Side-chain substitutions in a minibinder against a Sel1 repeat protein

The target is a Sel1 repeat family protein from Pseudoalteromonas luteoviolacea.

Target sequence: MEKAMKKLKLLFLLFIPVESIASDITDKEAEKLLILGQKYFSNQQYSNALVVWNKLISTSALGKEKVIQLQSIAESNIGYIYSNGLGVKVDHSKAEEYWLESSKKGNMEAKYHLCYTYGGKKIPGKGIIEASQFCKSAYNFYSSKTNKEYSDEYIIDHISKFYREYKMGEKGLERVNEK

Starting minibinder sequence: DDRFREILRLLFAILRELRNFDDDDDEERYARMKEDIFDLLRKFRENPGDPDSRYWLFMQLRFLYRQLRRNNPNDPTSRRIMFLIEMIFRRLRR

This is the structural model for those sequences.
């Protein structure tokens, strides 16, 4: 049985196309994939955007900090597609999976999405407690930016209003116990 | 709600700016933006009080704003549209 499993693993590796296994991607190629997906997205070609962004995130990025950053942006955008049912059925659990991966890569927009998603109870059994670390991280990041975009101020205000009901803090949002 | 009526008027103003953009070099570039603004206006009008509709509107306008800033930062029409989007963000905060 163990011998058969080792042979099966070897046959599986032999049947995987070289192009799908050994993809080395440059920063320039990763950036092109991200931008192409953004063009598809802005044209409402959401399935094409998913194809291109999934290609980007499936590529090995070990030791390539720029590629990891670009992958995190693609993951954040894919999560948004599933959360809003853009060309796919709405799937909040799938959106959560992509945003968690994006967040692990340091993407603050994904942390804002998780803050909203958990705080808005879009995932059964998850709420403010699960949201708190993501809300805090996103709030601190956007509040500390020296060159804020107008949209950054909306994010800061949205997180602040989300917690105002439970605690009015002088230093910003603080997590409160849910009752 | 007066806030949502104001947002709808601002979306229409963006659409008017895009219709007045008659530069041959930029016509194809802005054609997609007109379709995007039509879709934003239609979807937001369907359910303007819904928090998910407002979140969706915010994210779509954030994508458009960044596209304009990246690709057309000094174009007068682009800057007017970016200003109108900033006004919508201000209304969404309230």
């Amino acid at each position: 049985m163990e011998k058969a499993m080792k042979k099966l693993k070897l046959l599986f590796l032999l049947f995987i196309p070289v192009e799908s296994i050994a993809s080395d991607i440059t920063d320039k190629e990763a950036e092109k994939l991200l931008i192409l997906g953004q063009k598809y997205f802005s044209n409402q070609q959401y399935s094409n955007a998913l194809v291109v962004w999934n290609k980007l995130i499936s590529t090995s990025a070990l030791g390539k900090e720029k590629v990891i950053q670009l992958q995190s942006i693609a993951e954040s955008n894919i999560g948004y597609i599933y959360s809003n049912g853009l060309g796919v059925k709405v799937d909040h659990s799938k959106a959560e999976e992509y945003w968690l991966e994006s967040s692990k890569k340091g993407n603050m927009e994904a942390k804002y999405h998780l803050c909203y998603t958990y705080g808005g109870k879009k995932i059964p059994g998850k709420g403010i407690i699960e949201a708190s670390q993501f809300c805090k991280s996103a709030y601190n990041f956007y509040s500390s930016k020296t060159n804020k975009e107008y949209s950054d101020e909306y994010i800061i205000d949205h997180i602040s209003k989300f917690y105002r009901e439970y605690k009015m803090g002088e230093k910003g949002l603080e997590r409160v116990n849910e009752k | 709600d007066d806030r949502f009526r104001e947002i709808l008027r601002l979306l229409f103003a963006i659409l008017r700016e895009l219709r007045n953009f008659d530069d041959d070099d930029d016509e194809e570039r802005y054609a997609r933006m007109k379709e995007d603004i039509f879709d934003l206006l239609r979807k937001f009008r369907e359910n303007p009080g819904d928090p998910d509709s407002r979140y969706w509107l915010f994210m779509q306008l954030r994508f458009l704003y960044r596209q304009l800033r990246r690709n057309n930062p000094n174009d007068p029409t682009s800057r007017r549209i970016m200003f109108l989007i900033e006004m919508i963000f201000r209304r969404l905060r309230r």

All structures and outcomes described here are computed predictions, and none has been tested by experiment.

The starting design is the initial reference, and the first mutant of it is Phe58Tyr + Gln67Glu + Glu86Gly. In the binder's third helix, Phe58 lies against target Ser151, Tyr154 and Ile155 and Gln67 grazes target Ser42; in the fourth, Glu86 rests on target Tyr150. The mutant is predicted to bind worse and is set aside. It cannot be placed reliably on the target, and this result alone does not single out a substitution.

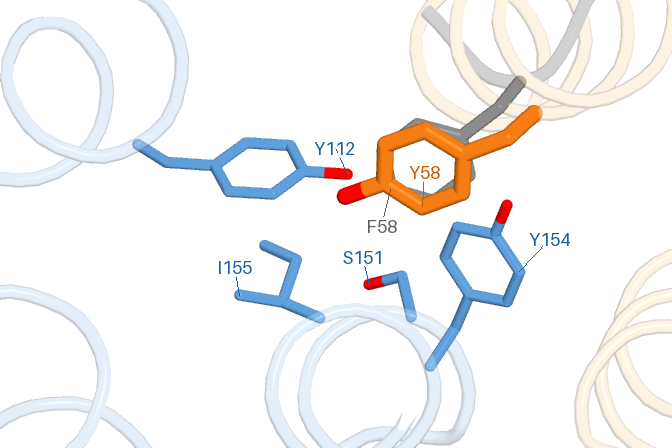
Binder Phe58Tyr, with the old side chain in gray, the new one in orange, and target Tyr112, Ser151, Tyr154 and Ile155 in blue. Only one of the repeated predictions is pictured each time, with dashes for its possible hydrogen bonds; the text goes by what most predictions agree on, which may be fewer bonds.

Pro51Ile replaces a third-helix residue in slight contact with target Tyr116. Predicted affinity is about the same, and proline stays. Isoleucine only brushes target Tyr116 and His158, probably burying too little surface to matter, while binder Asp39 loses its hydrogen bond to target Gln44.

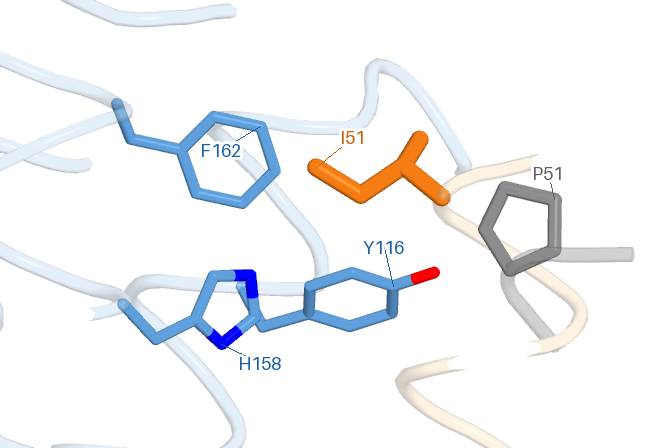
Binder Pro51Ile with target Tyr116, His158 and Phe162.

Arg54Gln, on the same helix, removes a charged side chain with no persistent target contact. It is predicted to stabilize the complex, and the mutant becomes the reference. Glutamine scarcely reaches target Tyr154, but new backbone hydrogen bonds link binder Pro51 and Asp52 to target Tyr116, and binder Arg32 bonds to the backbone of target Asn43. The benefit may therefore be indirect, through better seating of the binder.

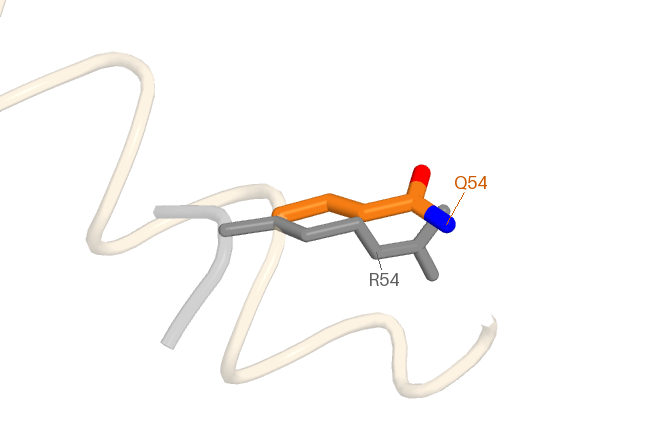
Binder Arg54Gln, with no target residue near enough to be drawn.

Phe63Met exchanges a third-helix ring lying against target Phe41 for a flexible chain. Predicted binding hardly changes, so the reference stands. Methionine covers the same residue, suggesting that this contact does not require an aromatic partner.

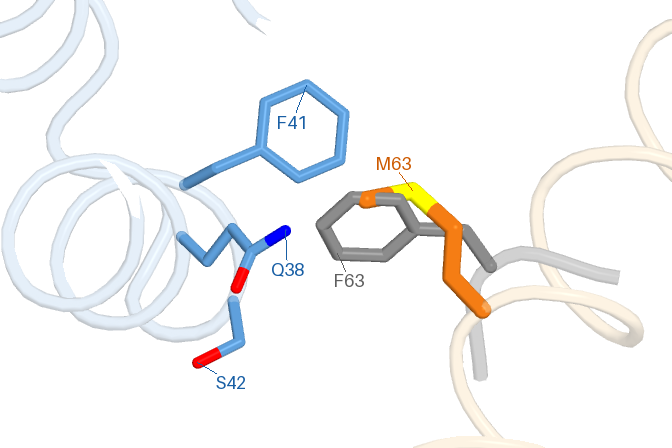
Binder Phe63Met with target Gln38, Phe41 and Ser42.

Asp52Glu lengthens an acid that forms a salt bridge with target Lys122 and both side-chain and backbone hydrogen bonds with target Tyr116. Predicted affinity falls, and aspartate is retained. Glutamate keeps the side-chain interactions, but the backbone bonds that arrived with Arg54Gln disappear. The extra methylene probably holds this end of the helix too far from the target.

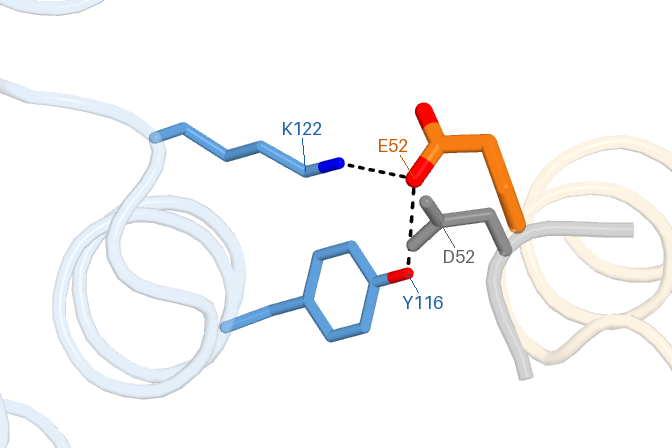
Binder Asp52Glu with target Tyr116 and Lys122.

Phe58Tyr, now alone, adds a hydroxyl to a ring nestled among target Tyr112, Ser151, Tyr154 and Ile155. This mutant is a far poorer predicted binder and is dropped. Again no dependable binding arrangement emerges. The site may lack room or a polar partner for the hydroxyl, which could also account for the first mutant's result.

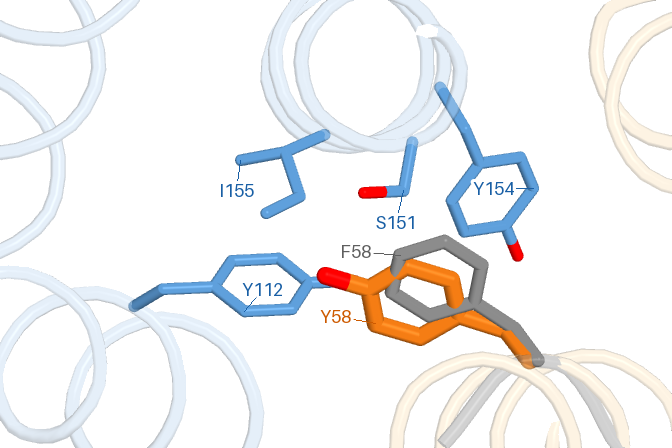
Binder Phe58Tyr, overlaid on the reference pose, with target Tyr112, Ser151, Tyr154 and Ile155.

The next mutant is Phe38Glu + Trp56Lys + Phe63Met + Glu86Lys. Binder Phe38, in the second helix, has no lasting target contact; Trp56 touches and hydrogen-bonds to target Asn84, Phe63 meets target Phe41, and Glu86 meets target Tyr150. The combination is predicted to bind better and becomes the reference. Binder Glu38 stays off the interface, Lys56 only skims target Tyr80 and Asn84, Met63 spans target Phe41 and Tyr80, and Lys86 remains on target Tyr150. Binder Gln60 loses a hydrogen bond to target Tyr80. These contacts do not clearly explain the gain, particularly as Phe63Met alone is neutral.

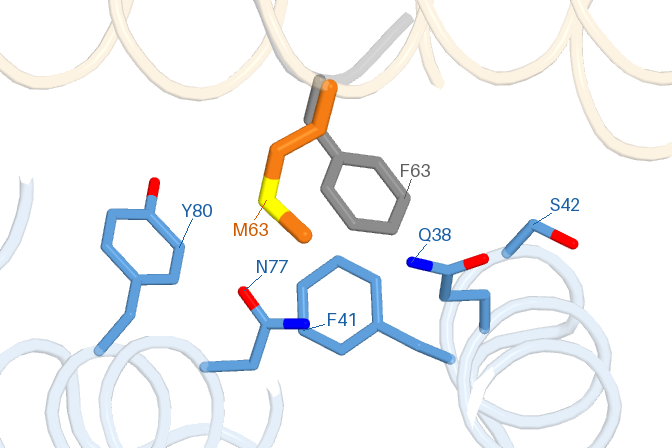
Binder Phe63Met with target Gln38, Phe41, Ser42, Asn77 and Tyr80.

In Gln60Asp + Gln67Tyr + Leu92Gln, the outgoing third-helix glutamines lightly touch target Tyr80 and Ser42, respectively, and the fourth-helix leucine rests on target Tyr154. Predicted affinity rises, and all three substitutions enter the reference. Binder Asp60 sits against target Tyr80 and hydrogen-bonds to it, Tyr67 lies across target Gln38, Lys39 and Ser42, and Gln92 keeps the leucine's contact. Binder Tyr55 and Lys56 also engage target Tyr80, although binder Phe58 loses some packing. Firming up two marginal contacts plausibly helps, but the individual contributions cannot be separated.

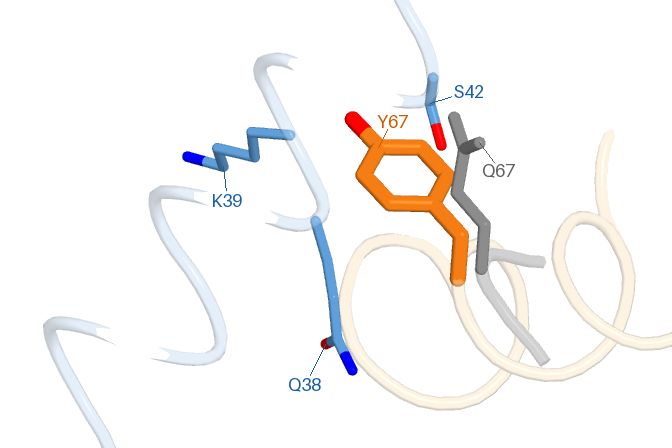
Binder Gln67Tyr with target Gln38, Lys39 and Ser42.

Arg62Lys alters a third-helix residue that forms salt bridges with target Glu109 and Asp152, hydrogen-bonds to target Ser151 and touches target Ile155. The substitution is predicted to destabilize the complex greatly and is not kept. Lysine retains only packing against target Ser151. Positive charge seems insufficient here, probably because a single amino group cannot span the partners that arginine's broad guanidinium group reaches together.

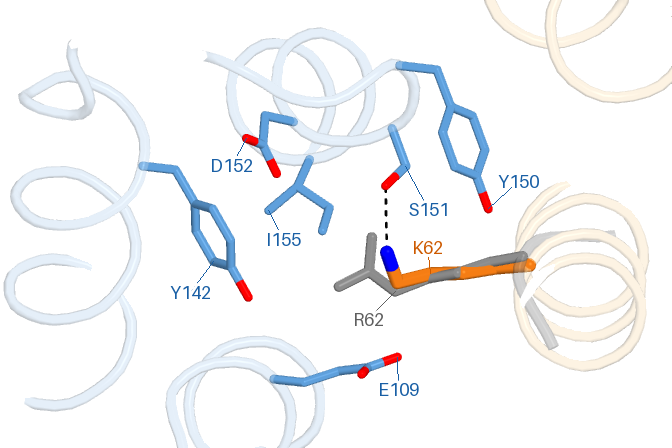
Binder Arg62Lys with nearby target residues, including Glu109, Ser151, Asp152 and Ile155.

Arg62His + Arg69Phe + Arg90His changes that same arginine, along with binder Arg69, which pairs with target Glu149, and binder Arg90, which leans on target Tyr150. Predicted affinity falls steeply, leaving the reference in place. Binder His62 hydrogen-bonds to target Glu109 and Tyr150 but forms no salt bridge, and the other new residues make no sustained contact. Lost charge pairing with this acidic surface is a likely cause.

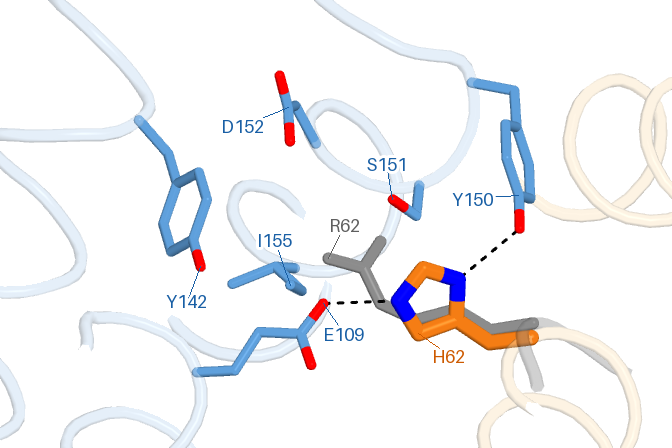
Binder Arg62His with nearby target residues, including Glu109, Tyr150, Ser151 and Asp152.

Tyr67Trp enlarges the ring lying over target Gln38, Lys39 and Ser42. The mutant is predicted to bind about equally well, and tyrosine stays. Tryptophan confines its packing to target Ser42 and adds a hydrogen bond there, which may offset the narrower coverage.

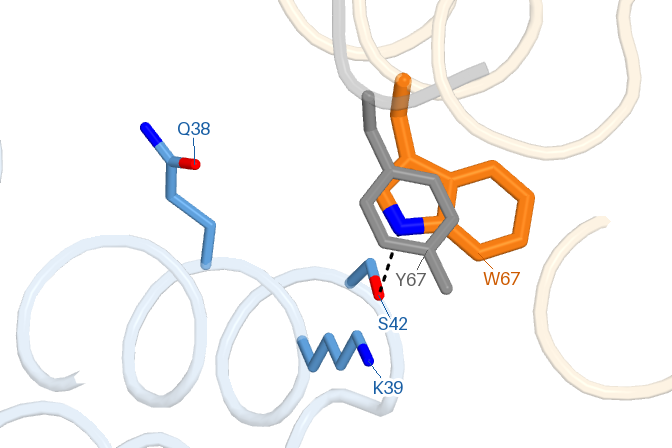
Binder Tyr67Trp with target Gln38, Lys39 and Ser42.

Arg66Lys affects a third-helix residue that bridges target Glu109 and Glu149 while sitting near the like charge of target Lys145. Predicted affinity holds roughly level, and the reference is unchanged. Lysine only just reaches target Glu149, so the arginine's salt bridges appear to bring little net benefit, perhaps because of the neighboring repulsion.

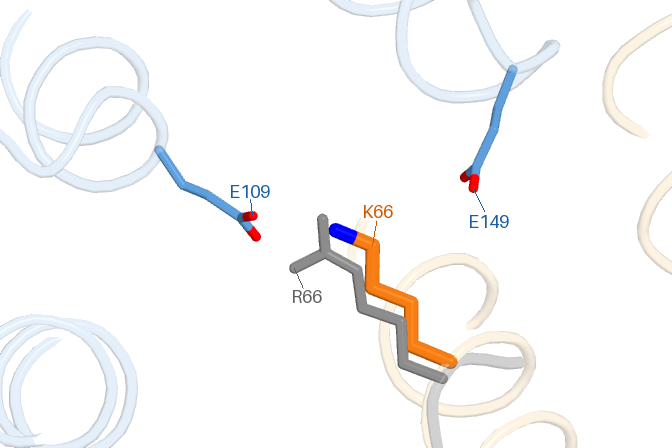
Binder Arg66Lys with target Glu109 and Glu149.

Arg93Leu puts a hydrophobic side chain where the fourth helix forms salt bridges with target Glu153 and Asp157. The mutant is predicted to bind much worse and is discarded. Its position on the target is too uncertain to assign contacts, but leucine cannot pair with acids, so this end of the binder may lose an anchor.

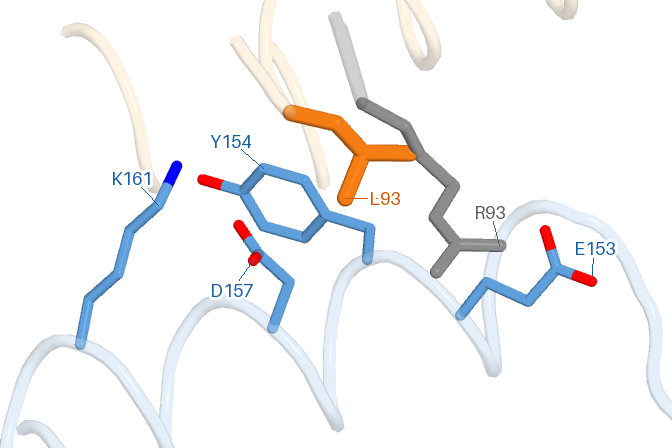
Binder Arg93Leu with target Glu153, Tyr154, Asp157 and Lys161.

Gln54Leu + Met63Leu + Arg69Val + Arg93Leu combines that substitution with changes in the third helix. In the reference, Gln54 grazes target Tyr154, Met63 covers target Phe41 and Tyr80, and Arg69 pairs with target Glu149. The result is a much poorer predicted binder, and nothing is carried forward. Binder Leu54 and Leu63 preserve their predecessors' contacts, whereas Val69 loses touch with the target and Leu93 lies against target Glu153 and Asp157 without balancing their charge. Missing salt bridges again seem the likeliest explanation.

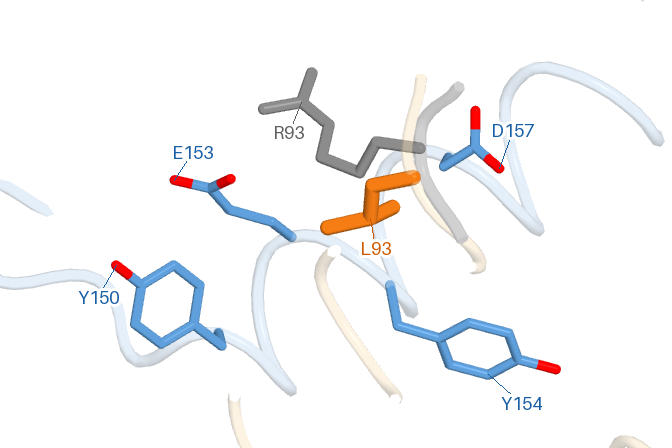
Binder Arg93Leu with target Tyr150, Glu153, Tyr154 and Asp157.

Arg29Lys + Met33Gln + Met59Trp + Asp60His spans the second and third helices. Binder Arg29 has no regular partner, Met33 brushes target Ser42, Met59 sits among target Tyr80, Tyr112, His113, Tyr154 and Ile155, and Asp60 bonds to target Tyr80. Together the substitutions are predicted to destabilize the complex severely, and the reference stands. Binder Lys29 remains free, Gln33 settles on target Ser42, and His60 keeps the hydrogen bond. Binder Trp59, however, contacts only target Phe41 and Tyr80, and binder Arg62 loses its bonds to target Ser151 and Asp152. The indole may be too bulky for methionine's niche, though it is not tested alone.

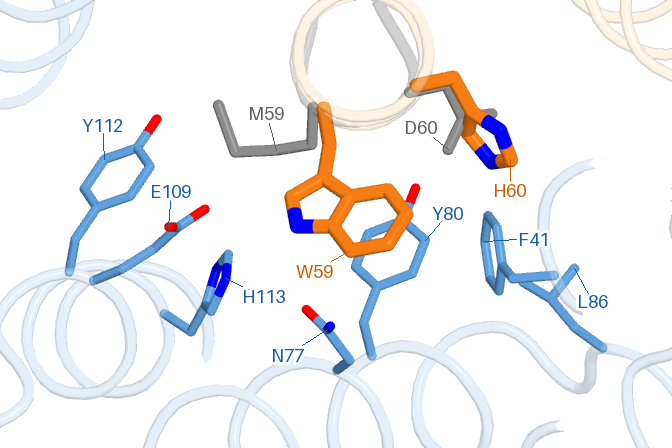
Binder Met59Trp + Asp60His with nearby target residues, including Phe41, Tyr80, Tyr112 and His113.

Next comes Glu28Thr + Lys56Met + Asp60Ser + Phe89Gln. Binder Glu28 makes no consistent contact, Lys56 meets target Tyr80 and Asn84, Asp60 bonds to target Tyr80, and Phe89, in the fourth helix, lies on target Tyr150, Ser151 and Tyr154. Predicted affinity falls sharply, and the mutant is set aside. Binder Thr28 stays free, Met56 loses the backbone bond to target Tyr80, and Ser60 keeps its hydrogen bond but not its packing. Binder Gln89 no longer reaches target Tyr154, and binder Met59 parts from target Tyr154 and Ile155. Looser hydrophobic packing is a plausible cause, without any one substitution being isolated.

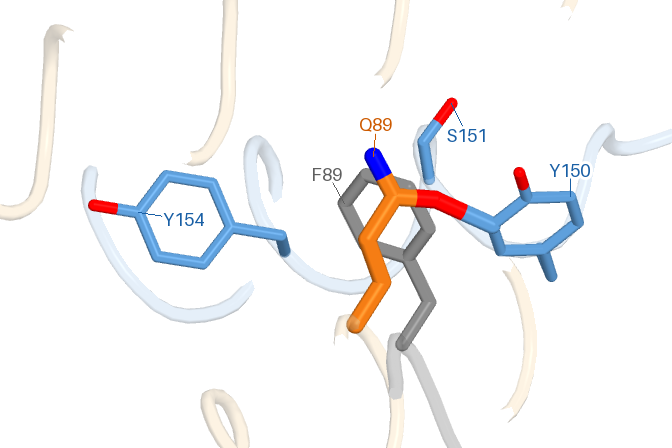
Binder Phe89Gln with target Tyr150, Ser151 and Tyr154.

Asp36Ala trims a second-helix acid resting against target Gln44. This mutant is a better predicted binder and becomes the reference. Alanine keeps the contact, binder Arg32 gains packing on target Gln45, and binder Met63 trades target Tyr80 for target Asn77. Contacts are both gained and lost, so the reason is uncertain; alanine may avoid the cost of partly burying an unpaired charge.

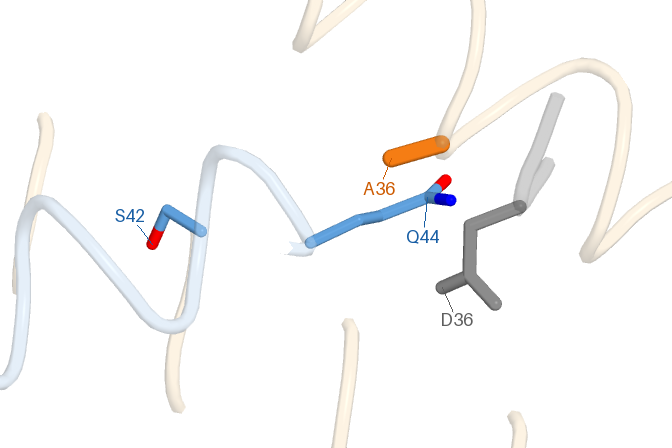
Binder Asp36Ala with target Ser42 and Gln44.

Arg70Ala shortens a third-helix residue that forms a salt bridge with target Glu31 and touches target Ile35. The predicted stability of the complex is about the same, so arginine stays. Alanine still meets target Ile35. The salt bridge may be dispensable, or offset by new packing of binder Asp60 and Met63 against target Phe41 and Gln38.

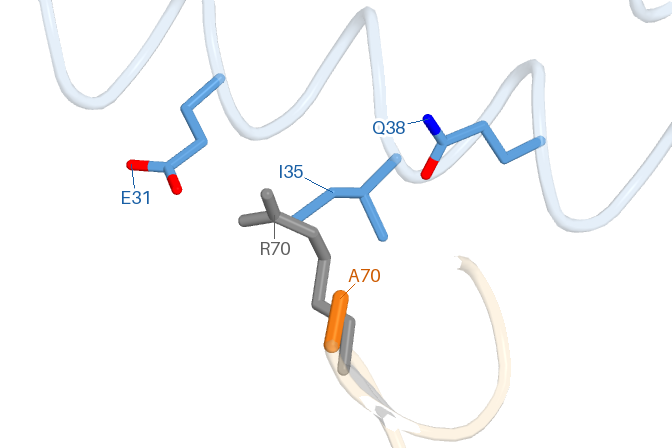
Binder Arg70Ala with target Glu31, Ile35 and Gln38.

The best design overall carries Asp36Ala + Phe38Glu + Arg54Gln + Trp56Lys + Gln60Asp + Phe63Met + Gln67Tyr + Glu86Lys + Leu92Gln. It is predicted to bind far better than the starting design, and its interface is modelled with confidence.

Final sequence: DDRFREILRLLFAILRELRNFDDDDDEERYARMKEAIEDLLRKFRENPGDPDSQYKLFMDLRMLYRYLRRNNPNDPTSRRIMFLIKMIFRRQRR

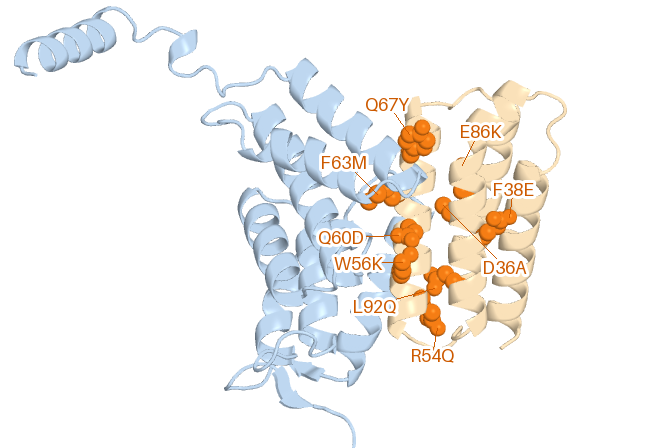
The whole final complex, with the target in pale blue, the binder in pale orange, and side chains that differ from the start as orange spheres.

The predictions favor a binder whose third and fourth helices fit closely against the target's tyrosines and pair with its nearby acids. Binder Phe58, Met59 and Phe89 supply hydrophobic packing around target Tyr154, while binder Tyr55 covers target Tyr80, Tyr112, His113 and Tyr116. Arginine is favored at binder position 62, facing target Glu109 and Asp152, and at 93, facing target Glu153 and Asp157. Elsewhere on the binder, the short aspartate is preferred at 52, glutamine over arginine at 54, and alanine over aspartate at 36. Aspartate at 60 and an aromatic ring at 67 have support only as part of a combination. Position 63 accepts methionine or phenylalanine, 66 tolerates lysine, and 70 tolerates alanine, so a modelled salt bridge does not by itself mark a residue as essential.

The predictions argue against even conservative substitutions at closely fitted binder sites, namely tyrosine at 58, lysine at 62 and glutamate at 52, and against leucine at 93. Less certainly, because other substitutions accompany them, they also disfavor a bulky ring at 59, a polar side chain at 89 and loss of the positive charge at 69.